Biochemist: Our target is Photosynthetic protein synthase I from Vibrionaceae, and the binder is a nanobody. Its sequence looks like that of the SCO family, copper-handling proteins that help assemble cytochrome oxidase. Both chains are numbered sequentially from the first residue shown.
Target sequence: MKVKILVLAAALLAGLGARYAVDHFEEPKTAAVSNFALETGSSPMNLFDANDERVRVVYFGYTHCPDVCPTSLAILAASLKSLPEDTLQAIRPVFITLDPKRDTPDAAKEYAGYFHPMIEGGSGSEDTINALAKKYGVLYQVTELEDSAMEYAVDHSSYFYFLSPEGALLEKVPHTLNPNMVSDAIFRLTETATQ
Starting nanobody: QVQLVESGGGLVQAGGSLRLSCAASGYTSSIYLMGWFRQAPGKEREGVAAMLLKVDFPLYADSVKGRFTISRDKGKNTVYLQMDSLKPEDTATYYCAAGSGGLRPENMDQWGQGTQVTVSS

A model of the two together, with the target as the first chain:
């Protein structure tokens, strides 16, 4: 009788212990927040930081882009100008270069700032940029330009990427000439955060 | 080939105003941006203000925001820079430029000859 009670108690404690271990060990294998070594000017960008609860509004481009990038950034800026202050405080607009060879962290920061003071500009190593672009399916190619001061162009997909603080893709908005398409996405994605 | 002609520079007292004009002529169909850059003696050429022509979007350097206004006349391929509340630090040669991208000298394909703006204290 005493041995049977000890065996049952041991089995119960082992079951509770296994349940406790499962509960405490399953949670922390977070999909790693991929912190990319990005810089803005002379400072780390820290794009993915769970303590910064703002939605990231990310545009991938480059400073030598002739048309689509400056047009997209102008549309983003127009959307920002139309937003109420509490909504603006819930987002983090960011330009990331796909051309780190020509676009230093200082160059990317300066370029983004021409469009709107809230837009951060970031750069990093070629390996960092390639890894970041691959994560979000940003397709881009370098094309040599004969007899051009630009020397080469970067062909790329043109979307606004809405990212969680942890780097999850929440929504993509394609290149548009309508600022309302961007501002409507911002409102959809920040309503819960402001409530 | 595009040709750029600036006008409107001169001497003005601090707090005064000037208006620069830049007219583009020739083969203009591939110009995405027109604007002004400036160079003071001993300094690098820097962006001042430009217009993204496709969307009529103005770009400004931080040092001139609120004081300078860029505008355009689509019918005449002309951009204007209204410079108000001028400071001695605004003294420079002002160059009209045409090109692409943003407010960056290395993205410009064509440059005007420059016009002097001198702001006396």
């Amino acid at each position: 009788m005493k041995v049977k009670i000890l065996v049952l108690a041991a089995a119960l404690l082992a079951g509770l212990g296994a349940r406790y271990a499962v509960d405490h060990f399953e949670e922390p294998k977070t999909a790693a927040v991929s912190n990319f070594a990005l810089e803005t000017g002379s400072s780390p960008m820290n794009l993915f930081d769970a303590n910064d609860e703002r939605v990231r509004v990310v545009y991938f481009g480059y400073t030598h882009c002739p048309d689509v990038c400056p047009t997209s950034l102008a549309i983003l800026a127009a959307s920002l100008k139309s937003l109420p202050e509490d909504t603006l405080q819930a987002i983090r607009p960011v330009f990331i270069t796909l051309d780190p060879k020509r676009d230093t962290p200082d160059a990317a920061k300066e370029y983004a700032g021409y469009f709107h003071p809230m837009i951060e500009g970031g750069s990093g190593s070629e390996d960092t940029i390639n890894a970041l672009a691959k994560k979000y399916g940003v397709l881009y190619q370098v094309t040599e330009l004969e007899d051009s001061a630009m020397e080469y162009a970067v062909d790329h997909s043109s979307y606004f990427y809405f990212l969680s603080p942890e780097g999850a893709l929440l929504e993509k908005v394609p290149h548009t000439l309508n600022p309302n398409m961007v501002s409507d996405a911002i409102f959809r994605l920040t309503e819960t955060a402001t409530q | 080939q595009v040709q750029l002609v600036e006008s409107g520079g001169g001497l003005v007292q601090a707090g005064g105003s000037l208006r620069l004009s830049c007219a583009a002529s020739g083969y203009t169909s591939s110009i995405y941006l027109m604007g002004w850059f400036r160079q003071a003696p001993g300094k690098e050429r820097e962006g001042v203000a430009a217009m993204l022509l496709k969307v009529d979007f103005p770009l400004y350097a931080d040092s001139v925001k609120g004081r300078f206004t860029i505008s355009r006349d689509k019918g005449k391929n002309t951009v204007y820079l209204q410079m108000d509340s001028l400071k001695p630090e605004d003294t420079a040669t002002y160059y009209c430029a045409a090109g692409s991208g943003g407010l960056r000298p290395e993205n410009m394909d064509q440059w005007g000859q420059g016009t002097q703006v001198t702001v006396s204290s």
Where does the nanobody sit?

Structural biologist: On a patch built from two helical stretches of the target, Pro70 to Lys81 and Ala107 to Phe115, plus the loops around His64 and Met150. It is largely hydrophobic, with Asp67 and Glu110 adding negative charge. The binder's CDR2 covers the first helix and Phe115, while CDR3 runs along His64, Pro66, Glu110 and Tyr114. Everything here is computed, not measured: a structure prediction model supplies the complexes, and each effect comes from comparing its interface scores.

Biochemist: Start in CDR3, with p.Gly102Lys, p.Leu103Thr and p.Arg104Lys together. Gly102 hardly meets target Tyr111. Leu103 packs against target Tyr114 and hydrogen-bonds to it through its backbone. Arg104 lies on Thr63 and Ala107 and forms a salt bridge with Glu110. True or false: this triple substitution would boost the binder's affinity for the target?

Structural biologist: False; predicted affinity goes down, and by a lot. The model no longer places the binder with confidence, so there are no new contacts to read. Thr103 is smaller and more polar than leucine, which may cost packing on Tyr114, but the three changes can't be separated.

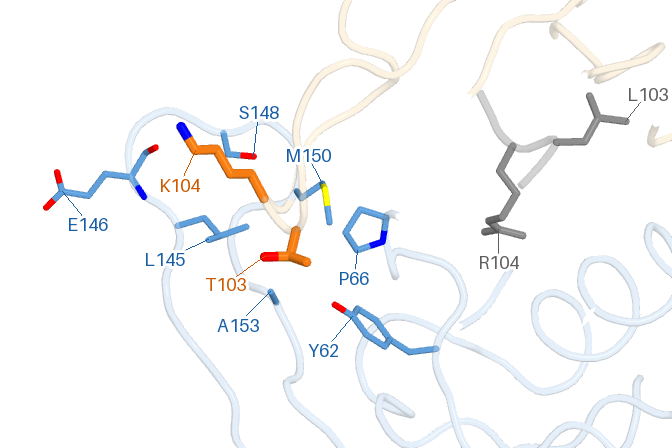
Close-up of p.Leu103Thr and p.Arg104Lys laid onto the earlier design's pose, with the old side chains gray, the new ones orange and target residues including Pro66, Leu145 and Met150 blue. The close-ups each come from a single predicted structure, whose polar contacts are dashed; the description keeps to bonds found in a majority of the models.

Biochemist: Same parent, then. Next is p.Tyr32Arg in CDR1 with p.Leu103Trp in CDR3. Tyr32 packs on target Pro66 and Asp67; Leu103 has the Tyr114 contacts we just described. Is the effect on affinity positive, negative, or null?

Structural biologist: Negative, and strongly so in the prediction. Again the binding pose becomes uncertain. Arginine near Asp67 sounds favorable on charge, so that side offers no explanation; the bulk of Trp103 may be the difficulty.

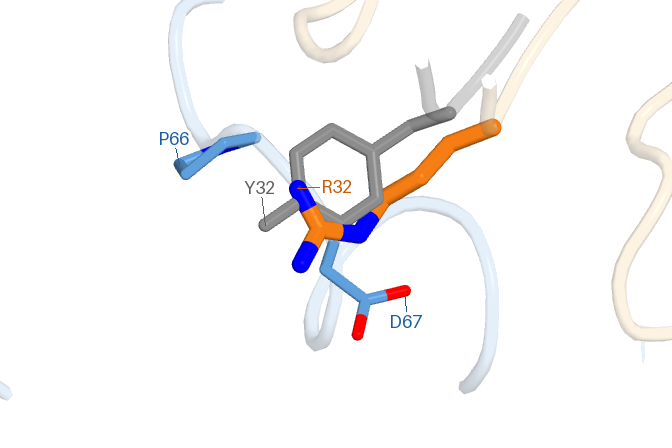
Close-up of p.Tyr32Arg with target residues Pro66 and Asp67.

Biochemist: The parent is still the starting design. In CDR2, take p.Val55Tyr and p.Phe57Tyr. Val55 only grazes target Thr71, Ala74 and Leu177, whereas Phe57 packs on Ala74, Ala77 and Phe115. Would the pair be a gain or a loss for binding to the target?

Structural biologist: A loss, predicted to be large. The model can't settle on a pose. Tyr57 keeps the aromatic ring but brings a polar hydroxyl to a hydrophobic surface, which may hurt; Tyr55 could equally be responsible.

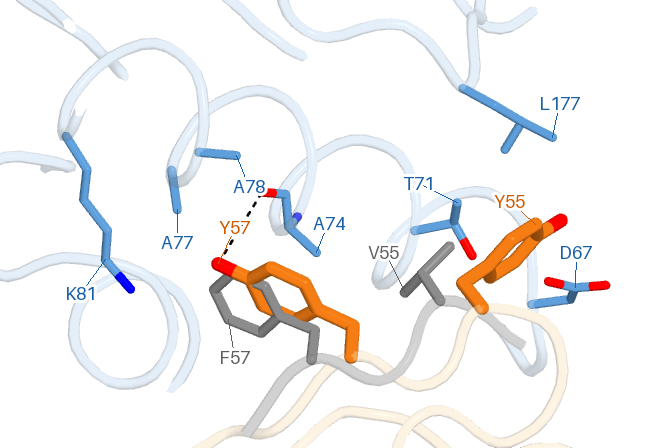
Close-up of p.Val55Tyr and p.Phe57Tyr with target residues including Thr71, Ala74 and Ala77.

Biochemist: Back to the parent for p.Leu52Asp in CDR2, with p.Ser100Asn and p.Leu103Gln in CDR3. Leu52 packs on target Pro70, Ser100 on Pro66, and Leu103 on Tyr114. Is this variant likely to make the binder stickier toward the target?

Structural biologist: No, it is likely much less sticky, by the prediction. No dependable interface remains. Asp52 and Gln103 both replace hydrophobic side chains with polar ones, a plausible cause, though Ser100Asn is not cleared.

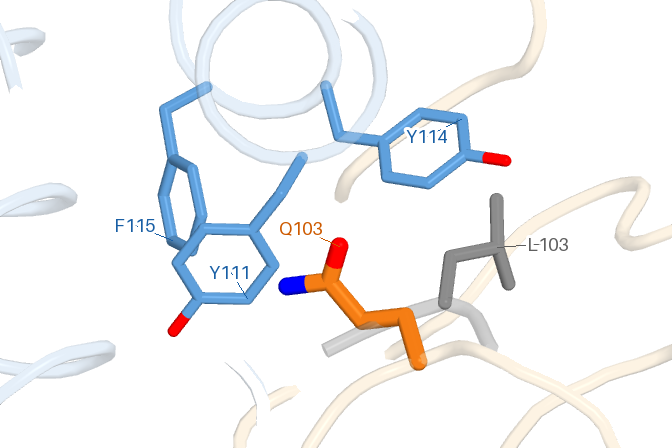
Close-up of p.Leu103Gln laid onto the earlier design's pose, with target residues Tyr111, Tyr114 and Phe115.

Biochemist: With the parent unchanged, consider p.Gly101Asn and p.Gly102Asn in CDR3. Gly101 skims target Thr63, Cys65, Pro66 and Pro70, and Gly102 skims Tyr111. Should this be considered a gain-of-binding variant?

Structural biologist: No, predicted binding is neutral. Asn101 hydrogen-bonds to the backbone of Thr63, His64 and Cys65 and packs on the latter two, while Asn102 packs on Tyr111 and Tyr114. In exchange, Leu103 loses its backbone hydrogen bond to Tyr114, and Asn107 loses its bond to the Thr63 backbone and its packing on His64. The gains and losses may roughly cancel.

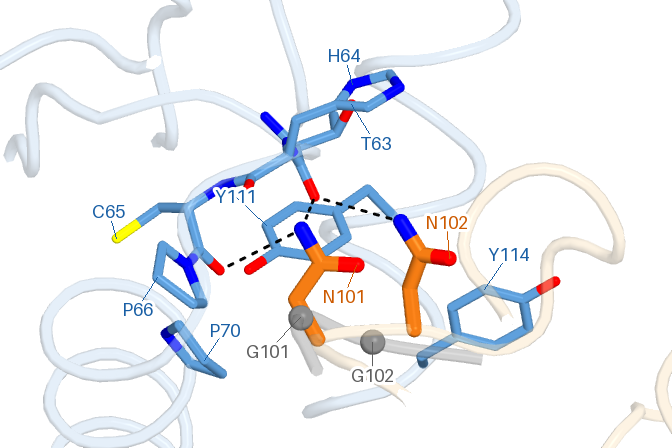
Close-up of p.Gly101Asn and p.Gly102Asn with target residues including His64, Cys65, Tyr111 and Tyr114.

Biochemist: A tie doesn't displace the parent. Now p.Leu59His in CDR2, with p.Gly101Tyr and p.Glu106Asp in CDR3. Leu59 packs on target Phe115; Gly101 is the light contact near Pro66, and Glu106 just reaches His64. True or false: the three would boost the binder's affinity for the target?

Structural biologist: False; predicted affinity goes down sharply, and the pose is lost. Tyr101 is far bulkier than glycine and may not fit so close to the target, but His59 also swaps a hydrophobic side chain for a more polar one.

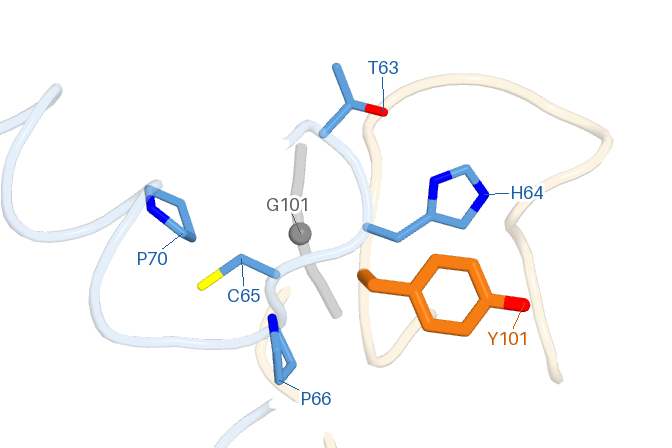
Close-up of p.Gly101Tyr with target residues including His64, Cys65 and Pro66.

Biochemist: From the same parent, p.Phe57Leu in CDR2 joins p.Gly102Asp and p.Arg104Tyr in CDR3. Phe57 packs on target Ala74, Ala77 and Phe115, Gly102 grazes Tyr111, and Arg104 pairs with Glu110. Is the effect on affinity positive, negative, or null?

Structural biologist: Negative, with a large predicted drop and no reliable placement. Tyr104 lacks the positive charge that answers Glu110, a likely contributor among three candidates.

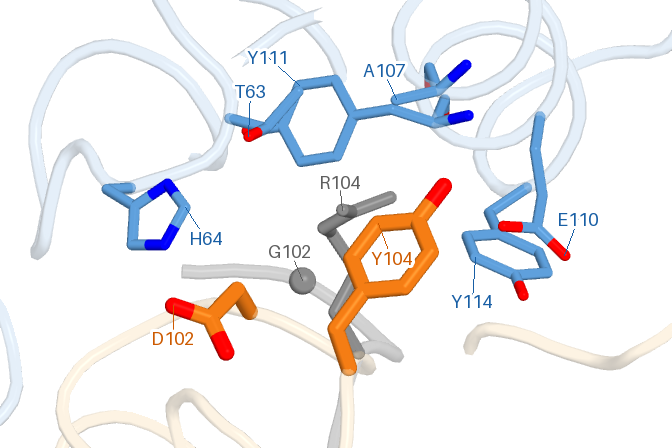
Close-up of p.Gly102Asp and p.Arg104Tyr laid onto the earlier design's pose, with target residues including Glu110, Tyr111 and Tyr114.

Biochemist: Still on the starting design, three CDR3 changes: p.Ser100Asn, p.Gly101Tyr and p.Arg104Lys. Ser100 packs on target Pro66, Gly101 passes lightly beside it, and Arg104 holds Thr63, Ala107 and Glu110. Would this be a gain or a loss for binding to the target?

Structural biologist: A loss, again predicted to be large, with the interface unresolved. Lys104 keeps the positive charge, so charge alone doesn't account for the result. The bulk of Tyr101 is one suspect.

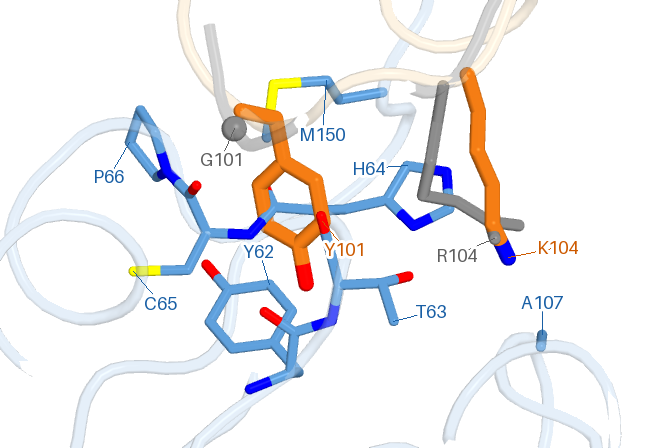
Close-up of p.Gly101Tyr and p.Arg104Lys laid onto the earlier design's pose, with target residues including Thr63, Pro66 and Ala107.

Biochemist: Same parent, with p.Leu59Val in CDR2 and p.Gly101Arg in CDR3. Leu59 packs on target Phe115, and Gly101 sits lightly over Thr63, Cys65, Pro66 and Pro70. Is this pair likely to make the binder stickier toward the target?

Structural biologist: No, likely far less sticky, as modelled. The complex can't be placed with confidence. Arg101 puts a long, charged side chain where glycine has none; Val59 is a milder change, but it isn't tested alone.

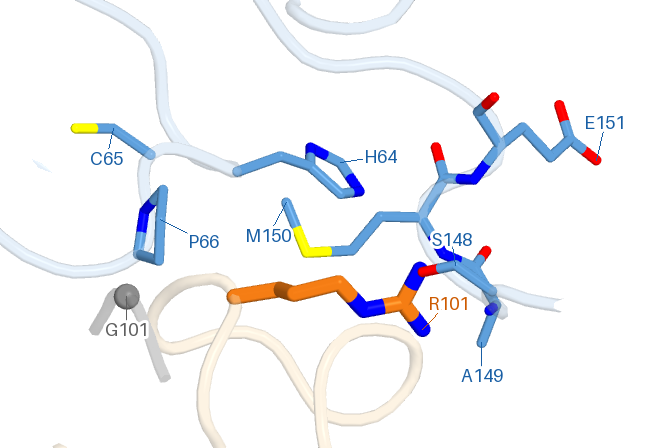
Close-up of p.Gly101Arg laid onto the earlier design's pose, with target residues including Cys65, Pro66 and Met150.

Biochemist: Keeping the parent, try p.Gly101Ser with p.Leu103Phe in CDR3. Gly101 makes only those light contacts, and Leu103 has its packing and backbone hydrogen bond at target Tyr114. Should this be considered a gain-of-binding variant?

Structural biologist: No, binding is predicted to be neutral. Ser101 packs on Pro66, and Phe103 still packs on Tyr114 but without the backbone hydrogen bond. Serine is small and phenylalanine stays hydrophobic, which may be why both are tolerated.

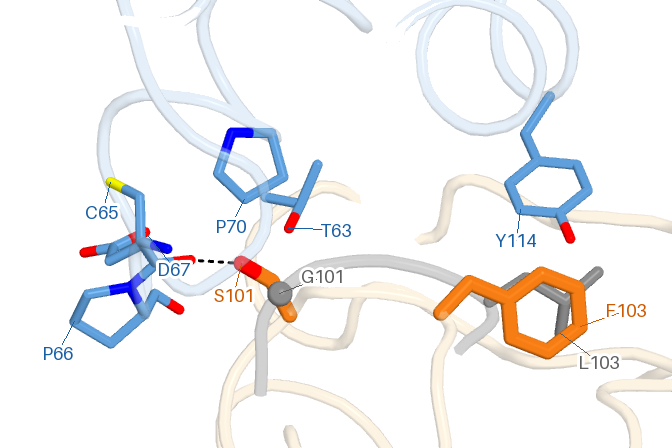
Close-up of p.Gly101Ser and p.Leu103Phe with target residues including Pro66 and Tyr114.

Biochemist: So the starting design remains the parent. One substitution by itself now: p.Asn107Leu, late in CDR3. Asn107 hydrogen-bonds to the Thr63 backbone and to His64 of the target, and packs on His64. True or false: it would boost the binder's affinity for the target?

Structural biologist: True, predicted affinity goes up, by a plain margin. Leu107 gives up those hydrogen bonds but packs on both His64 and Met150. Elsewhere, Lys65 gains a hydrogen bond to the Gly113 backbone and Glu106 one to His64, while Tyr32 stops packing on Pro66. A hydrophobic side chain probably suits Met150 better than an amide does.

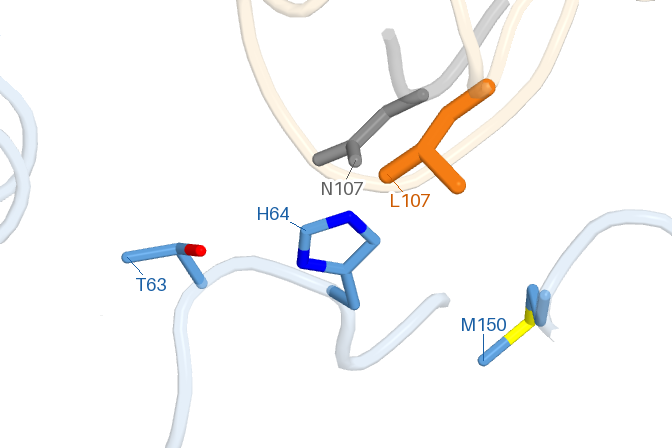
Close-up of p.Asn107Leu with target residues Thr63, His64 and Met150.

Biochemist: Leu107 is carried forward, then. On this new parent, take p.Tyr32His in CDR1 and p.Gly102Ala in CDR3. Tyr32 now packs only on target Asp67, and Gly102 has no steady contact. Is the effect on affinity positive, negative, or null?

Structural biologist: Positive, a plain predicted gain for the pair. His32 keeps the Asp67 contact, Ala102 packs on Tyr111, and Arg104 adds packing and a hydrogen bond at His64. The small methyl group of Ala102 may help by adding contact without much bulk, though the two changes aren't separated.

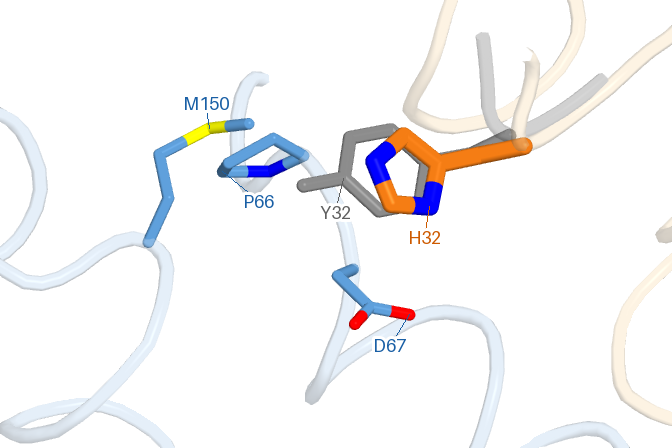
Close-up of p.Tyr32His with target residues Pro66, Asp67 and Met150.

Biochemist: The parent now has His32, Ala102 and Leu107. Next, p.Leu52Trp in CDR2 and p.Arg104Tyr in CDR3. Leu52 packs on target Pro70; Arg104 packs on Thr63 and His64 and hydrogen-bonds to His64. Would this be a gain or a loss for binding to the target?

Structural biologist: A loss, and a large one by prediction, with no trustworthy pose. Trp52 may be too bulky beside Pro70, but losing Arg104 could matter just as much.

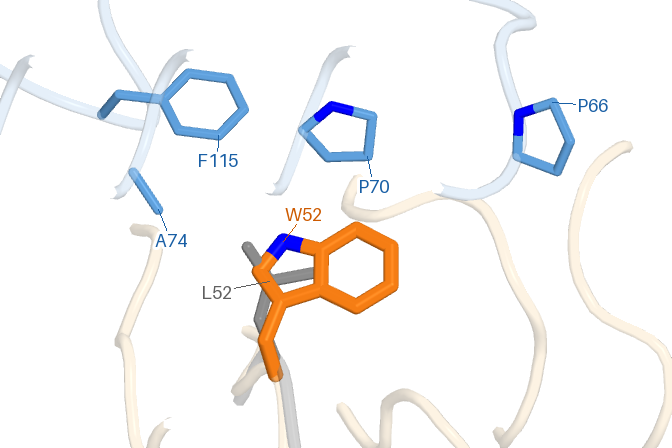
Close-up of p.Leu52Trp laid onto the earlier design's pose, with target residues Pro66, Pro70, Ala74 and Phe115.

Biochemist: Staying with that parent, p.Leu103Lys and p.Leu107Phe in CDR3. Leu103 packs on target Tyr114, and Leu107 on His64. Is this variant likely to make the binder stickier toward the target?

Structural biologist: No, likely much less sticky in the model's view, and the binding mode becomes unclear. Lys103 places a charge where a hydrophobic side chain had packed, a reasonable suspect; Phe107 can't be judged separately.

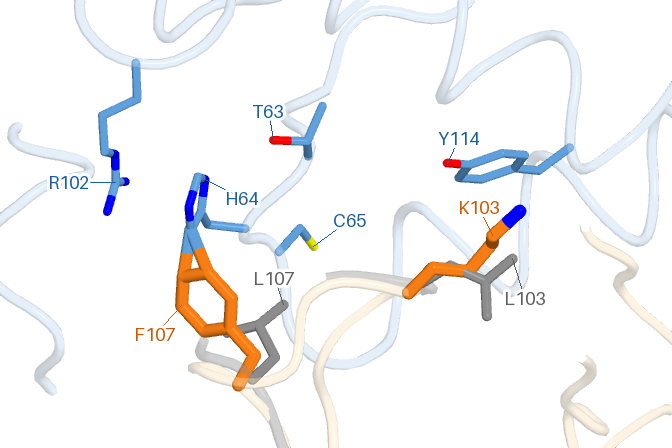
Close-up of p.Leu103Lys and p.Leu107Phe with target residues including His64 and Tyr114.

Biochemist: The parent holds. Now p.Leu52Met and p.Val55Leu in CDR2, with p.Glu106Lys in CDR3. Leu52 packs on target Pro70, Val55 lightly touches the helix around Thr71 and Ala74, and Glu106 just meets His64. Should this be considered a gain-of-binding variant?

Structural biologist: Yes, it is predicted to gain binding, by a plain margin. Met52 packs on Pro70 and Ala74, Leu55 on Thr71, and Lys106 on His64. Arg104 regains its salt bridge with Glu110 but drops its hydrogen bond to His64, and Ala102 moves its packing from Tyr111 to Phe115. Lys54 loses its salt bridge with Asp67. The fuller hydrophobic contact from CDR2 may outweigh that loss, but credit belongs to the trio.

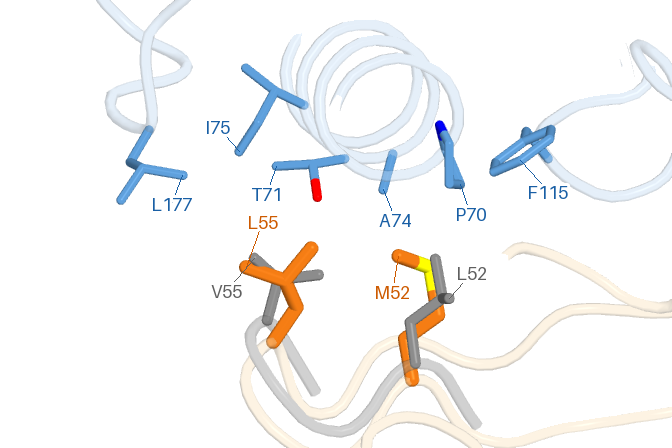
Close-up of p.Leu52Met and p.Val55Leu with target residues including Pro70, Thr71 and Ala74.

Biochemist: All three join the parent. On top of them, p.Leu59Phe in CDR2 and p.Gly101Ile in CDR3. Leu59 packs on target Tyr114 and Phe115, and Gly101 shares a backbone-to-backbone hydrogen bond with Pro66. True or false: the pair would boost the binder's affinity for the target?

Structural biologist: False; predicted affinity falls steeply, and the pose dissolves. Both side chains are larger than those they replace, so crowding is a fair guess, at either position or both.

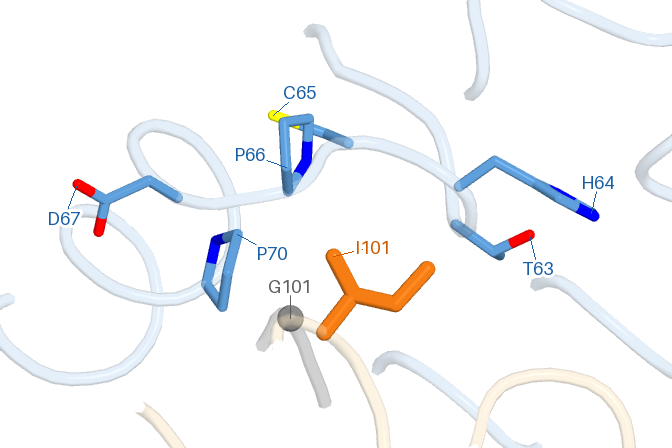
Close-up of p.Gly101Ile with target residues including Cys65, Pro66 and Pro70.

Biochemist: With the parent intact, p.Leu55Ser and p.Leu59Asn in CDR2 and p.Arg104Pro in CDR3. Leu55 packs on target Thr71, Leu59 on Tyr114 and Phe115, and Arg104 packs on Thr63 and pairs with Glu110. Is the effect on affinity positive, negative, or null?

Structural biologist: Negative, by a wide predicted margin, with no settled interface. Pro104 can't supply the charge for Glu110, and the CDR2 changes remove hydrophobic surface. Any of these may contribute.

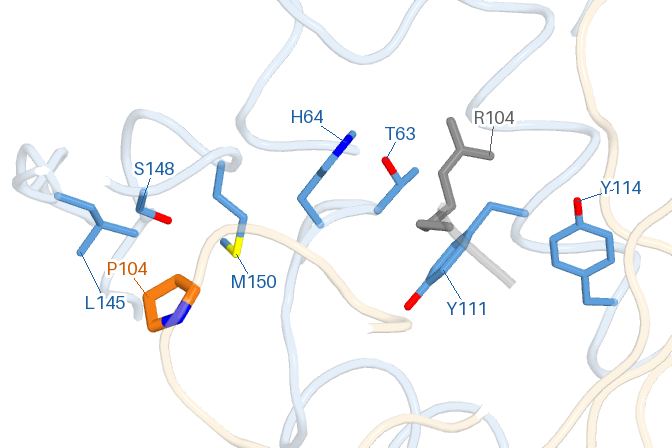
Close-up of p.Arg104Pro laid onto the earlier design's pose, with target residues including Thr63, His64 and Tyr114.

Biochemist: That completes the series. Which design stands at the end?

Structural biologist: The parent carrying His32, Met52, Leu55, Ala102, Lys106 and Leu107. It is predicted to be far better than the starting nanobody, with a confidently modelled interface, though whether it really binds is unknown.
Final nanobody: QVQLVESGGGLVQAGGSLRLSCAASGYTSSIHLMGWFRQAPGKEREGVAAMMLKLDFPLYADSVKGRFTISRDKGKNTVYLQMDSLKPEDTATYYCAAGSGALRPKLMDQWGQGTQVTVSS

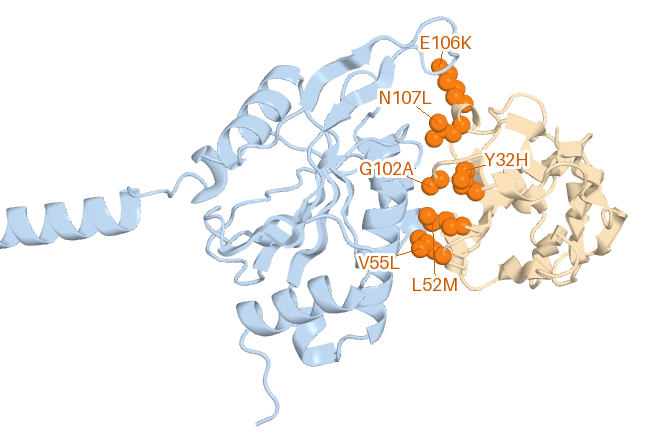
The whole final complex, with the target pale blue, the binder pale orange and the side chains that differ from the start shown as orange spheres.

Biochemist: So what does this target want from a binder?

Structural biologist: The predictions favor a hydrophobic CDR2. Met52, Leu55, Phe57 and Leu59 cover Pro70, Thr71, Ala74, Ala77, Tyr114 and Phe115. Every variant that changes Phe57 or Leu59 fares far worse, even with hydrophobic replacements, so leaving both alone is the cautious choice. At 52, aspartate and tryptophan appear only in failures.

In CDR3, position 101 is best kept small: serine and asparagine hold level, while tyrosine, arginine and isoleucine appear only in losing combinations. Alanine at 102 belongs to a winning pair, whereas lysine and aspartate there sit in losing sets. Position 103 favors leucine, with phenylalanine tolerated. Arg104, which faces Glu110, is worth keeping, since lysine, tyrosine and proline all accompany large losses.

Biochemist: And how firm is all that?

Structural biologist: Only p.Asn107Leu is tested alone, so a hydrophobic leucine near His64 and Met150 is the clearest lesson. The rest comes from combinations and remains provisional. What to avoid, on these predictions, is polar or charged side chains against the hydrophobic patch, bulk at 101, and the loss of Arg104.